# Substitutions in a minibinder against a phosphoribulokinase/uridine kinase domain-containing protein

The target was a phosphoribulokinase/uridine kinase domain-containing protein from the Bacteroidota/Chlorobiota group, or possibly one domain of it: MLGDILLITEKHRAAAAVILKHILKNKKERMIVGISGESGSGKTELAHALAKLLRKEDIFAKPLHTDNYYKTHPLERREWRTEHGIENVVGPDEYDWDAIQKNIDDFKKAKISEMPCVDLVTEQVDRLITNFGEVDMLIVDGLYAIKAGEIDLRIFIELTYLETKEKHTKDARGKEVMDEVRWATLAQEHKMVQLLKPMADLLITKNYAVHGQPGQASR

The starting design was a 64-residue minibinder: MKYEIRKRGNVYKLYDMRTDELVLYFYYNEKKGKYYFYDEDDYPQYFDSLEELIEFVDEYRRRQ

The two are predicted to dock like this:
Amino acid sequence: MLGDILLITEKHRAAAAVILKHILKNKKERMIVGISGESGSGKTELAHALAKLLRKEDIFAKPLHTDNYYKTHPLERREWRTEHGIENVVGPDEYDWDAIQKNIDDFKKAKISEMPCVDLVTEQVDRLITNFGEVDMLIVDGLYAIKAGEIDLRIFIELTYLETKEKHTKDARGKEVMDEVRWATLAQEHKMVQLLKPMADLLITKNYAVHGQPGQASR
Amino acid sequence: MKYEIRKRGNVYKLYDMRTDELVLYFYYNEKKGKYYFYDEDDYPQYFDSLEELIEFVDEYRRRQ
């Protein structure tokens, strides 16, 4: 997302280096990498760290952030969730999967694509026009990103909102009502994100070590 | 050069995807049906398509 402040640290770079080895071993044309995990787990930081390493290999990767694809407007989302029940609303169904899949298909076909882009400062939704003919690899990141079709390598970050609790608490200074709704949202996201973990090819542990995992579909 | 465009209304920002550098602002004139930007002398440069504008900018940047 444009306007994000990213704190990329050595753990992200080290995990990205391991992921890079897996990509190069199984490289294919127009490969798509998916990165899922809970809020605060470092999904976007990892995606950008990986893209930087791929560039050194002359592979131009572009992140696609699924957080730009909520069905609800950023300014209306909190009220929508509370009005209809956080446990009923929060999950993969909050996203415009048709739009996500269309933009992924545009990448596969090397088309010029128009995508939503949320401006975090103004909370407005811009349009982003990208020539995917100029992009070698797509990195799709978000809570439920690895749910998308066409993902070639599925990565899941195991850190939960409980393990990142201090970060979330610092960001929510002096907002009692907002804090309760936010915590309930994080708890529901946790339930829904964790359902995707068996789909992952690679797991990023809470210590940011990278482990392989066979898919569960063969069982 | 690998380009990306961020648009809000009739205001467009051209980015170099490799460097994340903002290259220039450009606009769309609805009456003319053309894209345009102001060169360093404040003269408007008009283009029939995004592709033509991007090609011109890419050529100009390579000469610099």
């Amino acid at each position: 997302m444009l306007g994000d402040i990213l704190l990329i640290t050595e753990k992200h770079r080290a995990a990205a280096a391991v992921i890079l080895k897996h990509i190069l071993k199984n490289k294919k044309e127009r490969m798509i990498v998916g990165i899922s995990g809970e809020s605060g787990s470092g999904k976007t930081e990892l995606a950008h760290a990986l893209a930087k390493l791929l560039r050194k290999e002359d592979i131009f990767a572009k992140p696609l952030h699924t957080d730009n694809y909520y069905k609800t407007h950023p300014l209306e989302r909190r009220e929508w969730r509370t009005e209809h029940g956080i446990e009923n609303v929060v999950g993969p169904d909050e996203y415009d999967w048709d739009a996500i899949q269309k933009n992924i298909d545009d990448f596969k076909k090397a088309k010029i694509s128009e995508m939503p882009c949320v401006d975090l400062v103004t909370e407005q939704v811009d349009r982003l026009i990208t020539n995917f003919g100029e992009v070698d690899m797509l990195i799709v990141d978000g809570l439920y990103a690895i749910k998308a079709g066409e993902i070639d390598l599925r990565i899941f970050i195991e850190l939960t909102y409980l393990e990142t609790k201090e970060k979330h608490t610092k960001d929510a200074r002096g907002k009692e009502v907002m804090d309760e709704v936010r915590w309930a949202t994080l708890a529901q996201e946790h339930k829904m994100v964790q359902l995707l973990k068996p789909m992952a090819d690679l797991l990023i542990t809470k210590n940011y070590a990278v482990h392989g995992q066979p898919g569960q579909a063969s069982r | 050069m690998k380009y990306e465009i961020r648009k809000r209304g009739n205001v467009y920002k051209l980015y170099d995807m490799r460097t994340d550098e903002l290259v220039l602002y450009f606009y769309y004139n609805e009456k003319k049906g053309k894209y345009y930007f102001y060169d360093e002398d404040d003269y408007p440069q008009y283009f029939d398509s995004l592709e033509e504008l991007i090609e011109f900018v890419d050529e100009y940047r390579r000469r610099q």

The binder's first strand ran alongside a target strand, with backbone hydrogen bonds to target R127 and I129. Near one end of this pairing lay the target's acidic D119 and D126, and toward the other its F60, K62 and E134. A binder loop carrying M17 and R18 also reached the surface.

Nobody measured binding here, and all structures and outcomes came from a structure prediction model. Each step was made on the working design, meaning the best so far, and compared with it.

## Step 1: E to H at position 4

This substitution ranked far worse and was dropped. Binder E4, on the first strand, had formed a salt bridge with target K62, hydrogen-bonded to T130 and rested against L128. Histidine is mostly uncharged and would be a poor replacement beside a lysine, but the model could not place this variant reliably, so that explanation remained an inference.

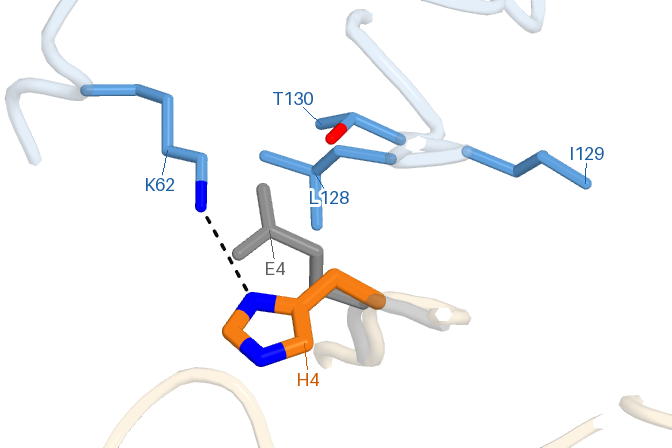
E to H at position 4, with the old side chain gray, the new one orange and target K62, L128, I129 and T130 blue. In every panel, a dashed line is a polar contact in that particular model; the text counts only contacts that most of the models share.

## Step 2: R to Y at position 6, Y to K at position 25

The pair came out behind in the prediction. On the first strand, binder R6 had made salt bridges with target D119 and D126, whereas tyrosine only lay against L2, C117 and L128. Binder E4 also lost its hydrogen bond to target T130. Position 25, on the third strand, had no stable target contact either way, so the lost charge at position 6 seemed the likelier cause, though the substitutions were not separated.

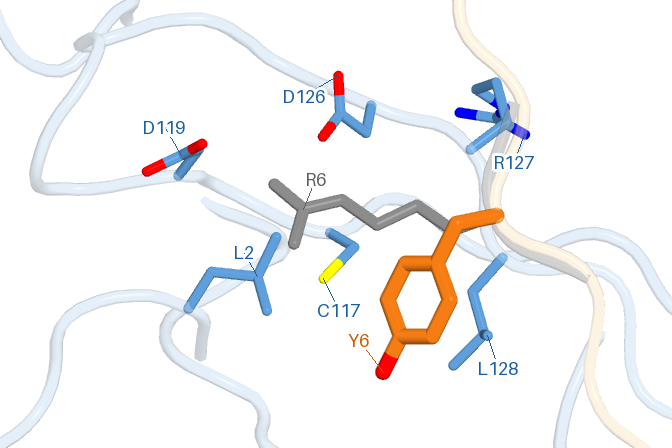
R to Y at position 6, near target L2, C117, D119, D126 and L128.

## Step 3: I to V at position 5

Valine was predicted to be beneficial and entered the working design. Both residues paired with the backbone of target I129 and touched its side chain. Both are also beta-branched and suit a strand, so the contacts did not explain the gain.

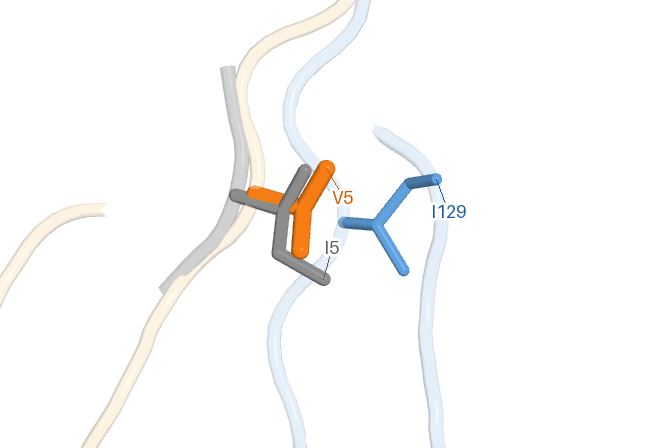
I to V at position 5, beside target I129.

## Step 4: R to K at position 18

By the model, this variant was less likely to bind. The loop residue kept its positive charge and its backbone hydrogen bond to target R55, but binder K2 lost a hydrogen bond to the backbone of target E134. The cost may therefore have been indirect, and R18 stayed.

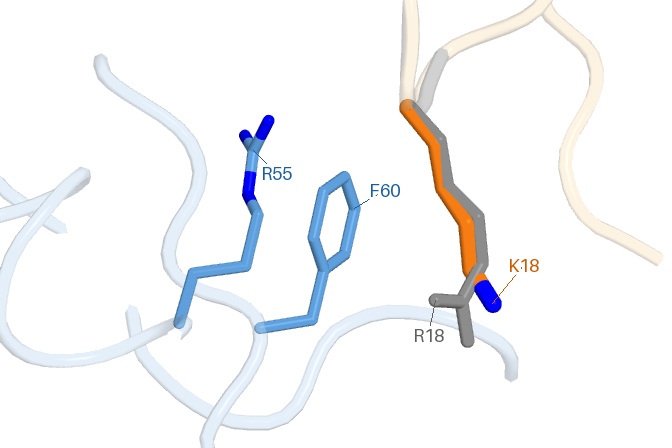
R to K at position 18, with target R55 and F60.

## Step 5: Y to W at position 3, K to Q at position 7

Together these first-strand substitutions ranked better, and both were carried forward. Binder Y3 had made no lasting contact, while the larger tryptophan reached target I112, I129 and N131, plausibly covering nonpolar surface. Binder Q7 kept the backbone pairing with target R127 and added a hydrogen bond to it, while removing a positive charge from beside that arginine. Binder R8 also gained a hydrogen bond to target Q124. This step alone could not divide the credit.

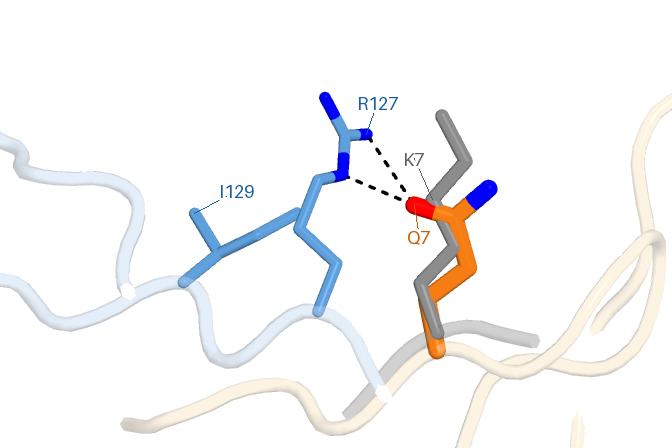
K to Q at position 7, with target R127 and I129.

## Step 6: K to T at position 2, E to V at position 4

The combination was predicted to be strongly deleterious. In the binder's opening loop, threonine still touched target F60 but gave up the lysine's salt bridge and hydrogen bond with E134. Valine kept only target L128, losing the salt bridge to K62 and the hydrogen bond to T130. Either loss could have mattered, although step 1 had already pointed to the glutamate.

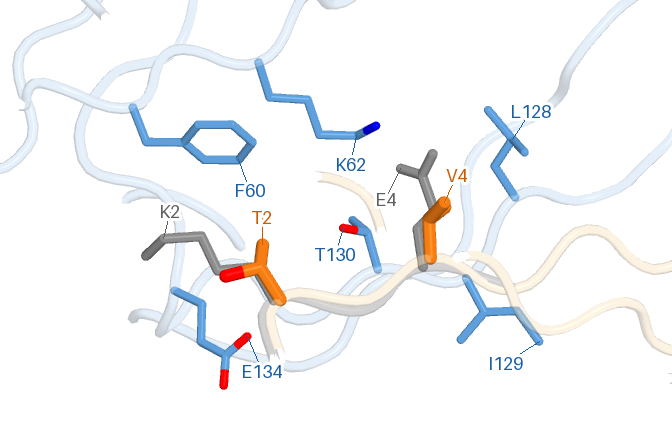
E to V at position 4 and K to T at position 2, among target F60, K62, L128, T130 and E134.

## Step 7: R to M at position 6

Methionine ranked worse, so arginine remained. The new side chain settled against target C117, D126 and L128 but could not form the salt bridge to D126. With nothing else changed, this suggested that a long, flexible side chain was not enough without the charge.

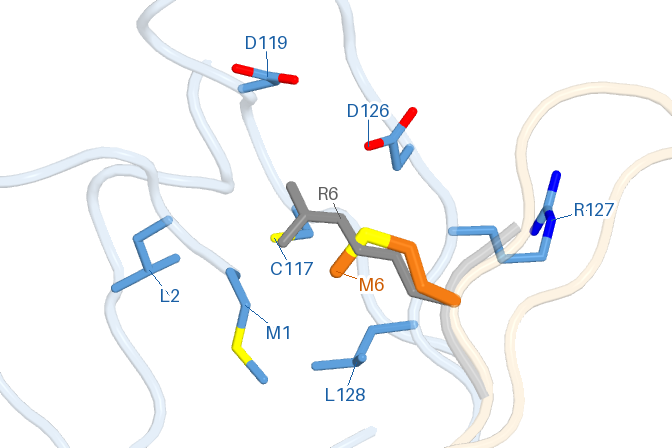
R to M at position 6, with target L2, C117, D119, D126 and L128.

## Step 8: K to Q at position 2, R to N at position 18

This variant fell far behind in the prediction. Binder Q2 stayed against target F60 and E134 without the salt bridge, and binder N18 still hydrogen-bonded to target R55. Its neighbor M17, however, lost contact with target F60 and T130. A disturbed loop was one plausible cause, but neither substitution could be singled out.

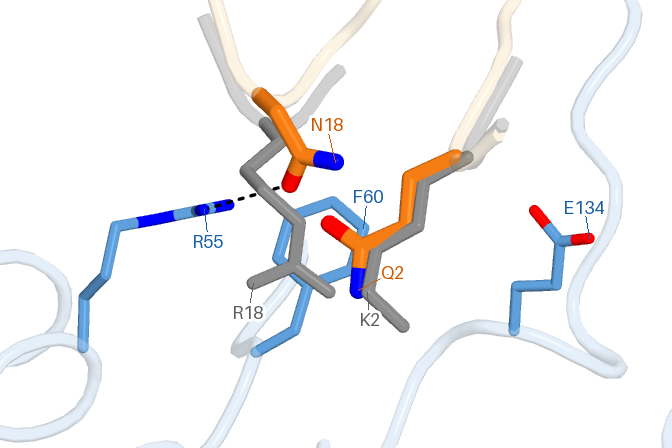
K to Q at position 2 and R to N at position 18, with target R55, F60 and E134.

## Step 9: K to A at position 2

Alanine came out ahead in the prediction and was kept. It touched target E134 without the lysine's salt bridge or hydrogen bond. Meanwhile, binder W3 gained backbone pairing with target N131, and binder R18 came to rest on target F60. The smaller residue may have let the strand pairing extend. The salt bridge had proved dispensable, which made its loss a weak explanation for steps 6 and 8.

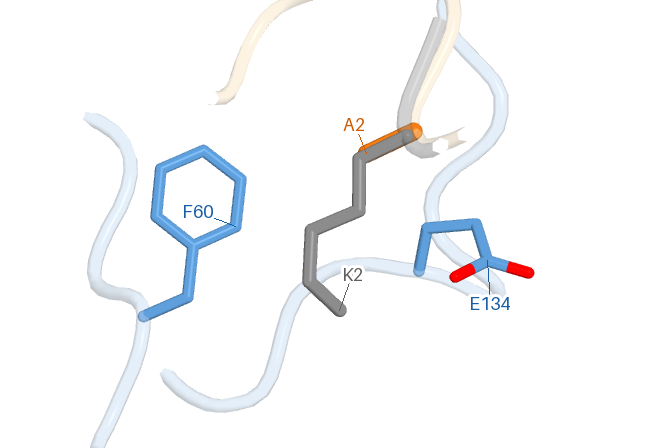
K to A at position 2, beside target F60 and E134.

## Step 10: R to E at position 6, D to G at position 20

These substitutions were predicted to be harmful together. Glutamate put a negative charge close to target D126, where arginine had formed salt bridges with D119 and D126. Binder R8 also lost its hydrogen bond to target T122. Repulsion was a reasonable inference, though glycine at position 20, which had no stable target contact, might also have loosened the binder's third strand.

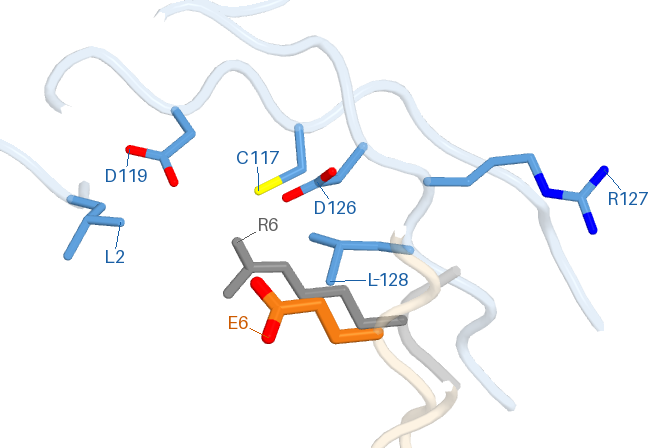
R to E at position 6, near target D119, D126 and L128.

## Step 11: V to I at position 5

Restoring isoleucine was predicted to be neutral, and valine stayed in the working design. Contacts with target I129 were unchanged, while binder M17 gained one with target V135. The advantage of valine in step 3 apparently did not carry over to this sequence.

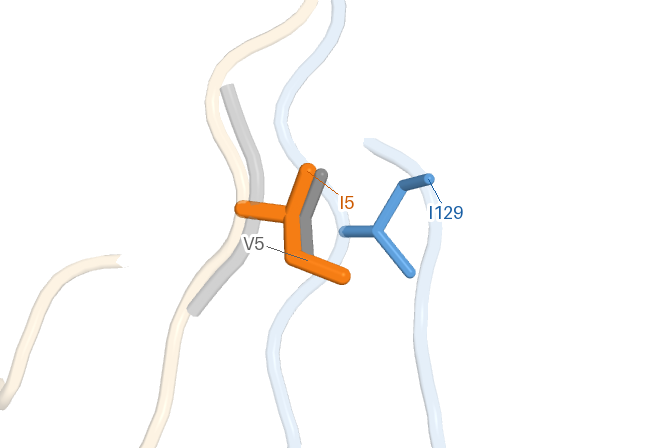
V to I at position 5, against target I129.

## Step 12: A to G at position 2, R to Y at position 8

The model rated this variant much less likely to bind. Binder R8, on the first strand, had formed salt bridges with target D119 and D126 and hydrogen bonds with T122 and Q124. Tyrosine merely leaned on the aspartates, and binder R6 lost its own salt bridge to D126. Glycine hardly reached target E134 and may have added flexibility. Losing the polar network probably mattered, but its share was not isolated.

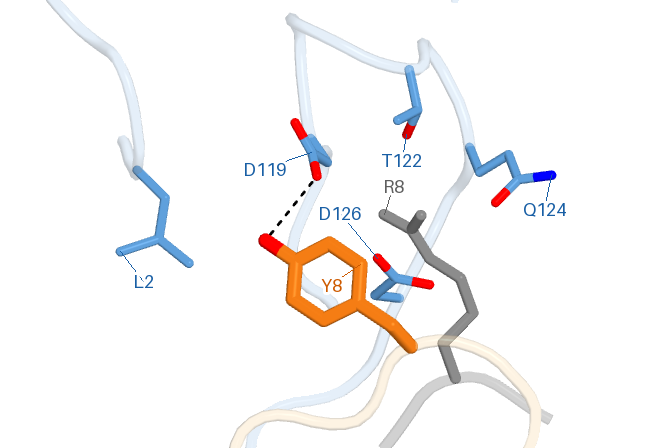
R to Y at position 8, with target D119, T122, Q124 and D126.

## Step 13: W to Y at position 3

Going back to tyrosine ranked far worse. It only grazed target N131, losing the backbone pairing there and the contacts with I112 and I129. This isolated one substitution from step 5 and supported a real role in the prediction for the larger ring, while leaving the contribution of binder Q7 unknown.

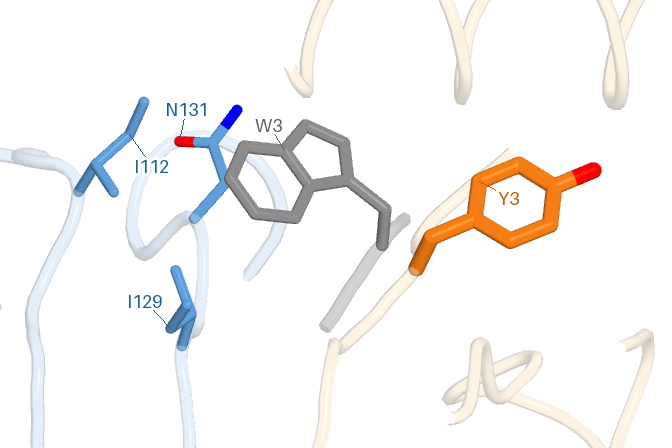
W to Y at position 3, with target I112, I129 and N131.

## Step 14: M to Y at position 17

Tyrosine in this loop was predicted to be very harmful. Binder M17 had fitted against target F60, K62 and T130. Tyrosine kept the K62 contact and hydrogen-bonded to the backbone of A61 and K62, but left F60 and T130. The new bonds apparently could not replace the fit of a flexible, nonpolar side chain.

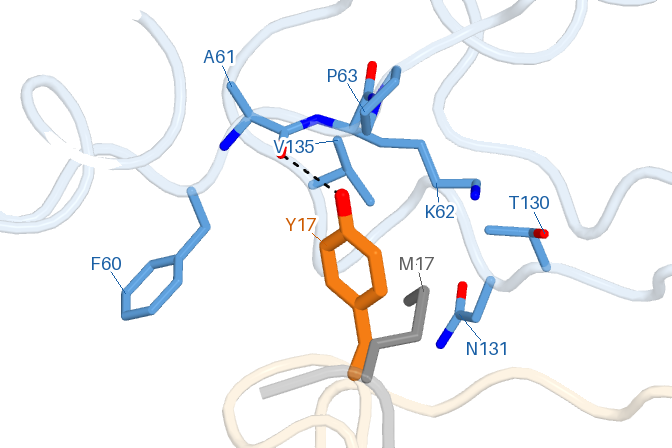
M to Y at position 17, among target F60, A61, K62 and T130.

## Step 15: R to K at position 6

Lysine ranked about the same, and the working design kept arginine. It lay against target D126 and L128 without forming salt bridges. Since the tyrosine, methionine and glutamate variants had all fallen behind, positive charge near the acidic patch seemed more important than exact bridge geometry.

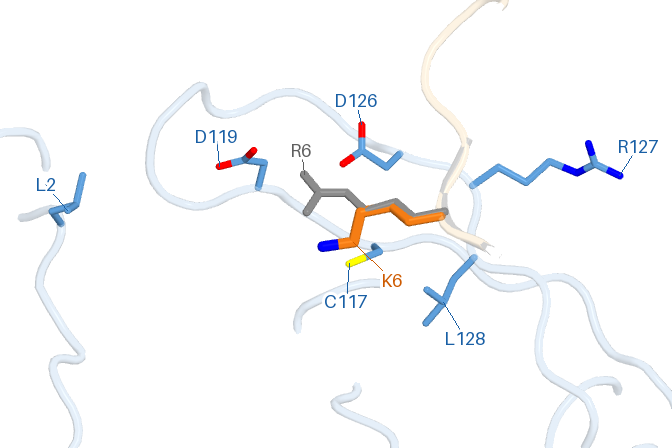
R to K at position 6, near target D119, D126 and L128.

## Step 16: E to Y at position 4

This substitution came out behind in the prediction and was discarded. Tyrosine preserved contact with target L128 and T130 but lost the salt bridge to K62, and binder M17 slipped off target T130. Every variant lacking E4 had ranked worse, consistent with a preference for negative charge there.

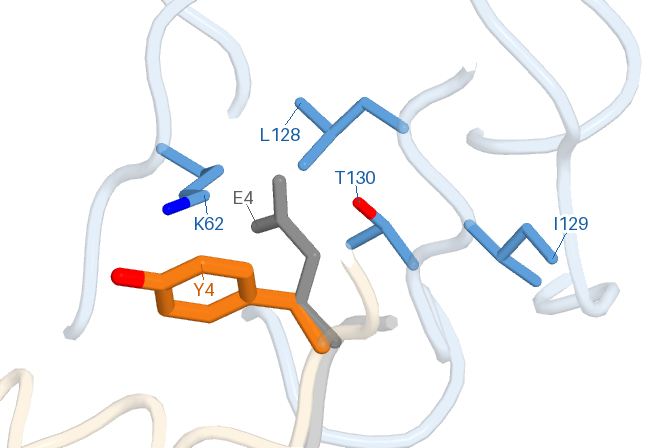
E to Y at position 4, with target K62, L128, I129 and T130.

## The final design and what the predictions favored

The best design was the one from step 9: MAWEVRQRGNVYKLYDMRTDELVLYFYYNEKKGKYYFYDEDDYPQYFDSLEELIEFVDEYRRRQ

It carried K to A at position 2, Y to W at position 3, I to V at position 5 and K to Q at position 7. It ranked far better than the start, and the model was confident in its interface. Binder L50 and E51, on the helix, also touched target I129 and I112, respectively.

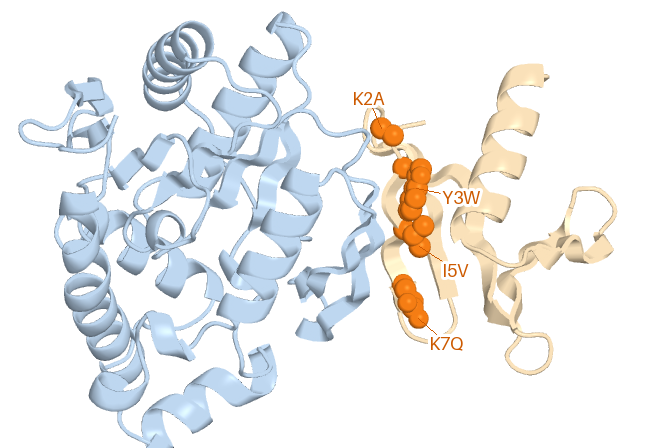
The final complex, with the target pale blue, the binder pale orange and side chains that differ from the start as orange spheres.

The predictions favored a binder strand paired with target R127, I129 and N131. Along it, they preferred tryptophan at position 3 over the target's isoleucines, glutamate at 4 facing target K62, and valine or isoleucine at 5. The acidic patch at target D119 and D126 suited arginine or lysine at 6 and probably arginine at 8. Glutamine fitted at 7, though positions 7 and 8 were only changed alongside others. In the loops, the model favored alanine at 2, methionine at 17 and arginine at 18.

The changes to avoid, by these predictions, were removing the charge at 4, neutralizing or reversing it at 6, shrinking the ring at 3, and trading the nonpolar fit at 17 for tyrosine's hydrogen bonds.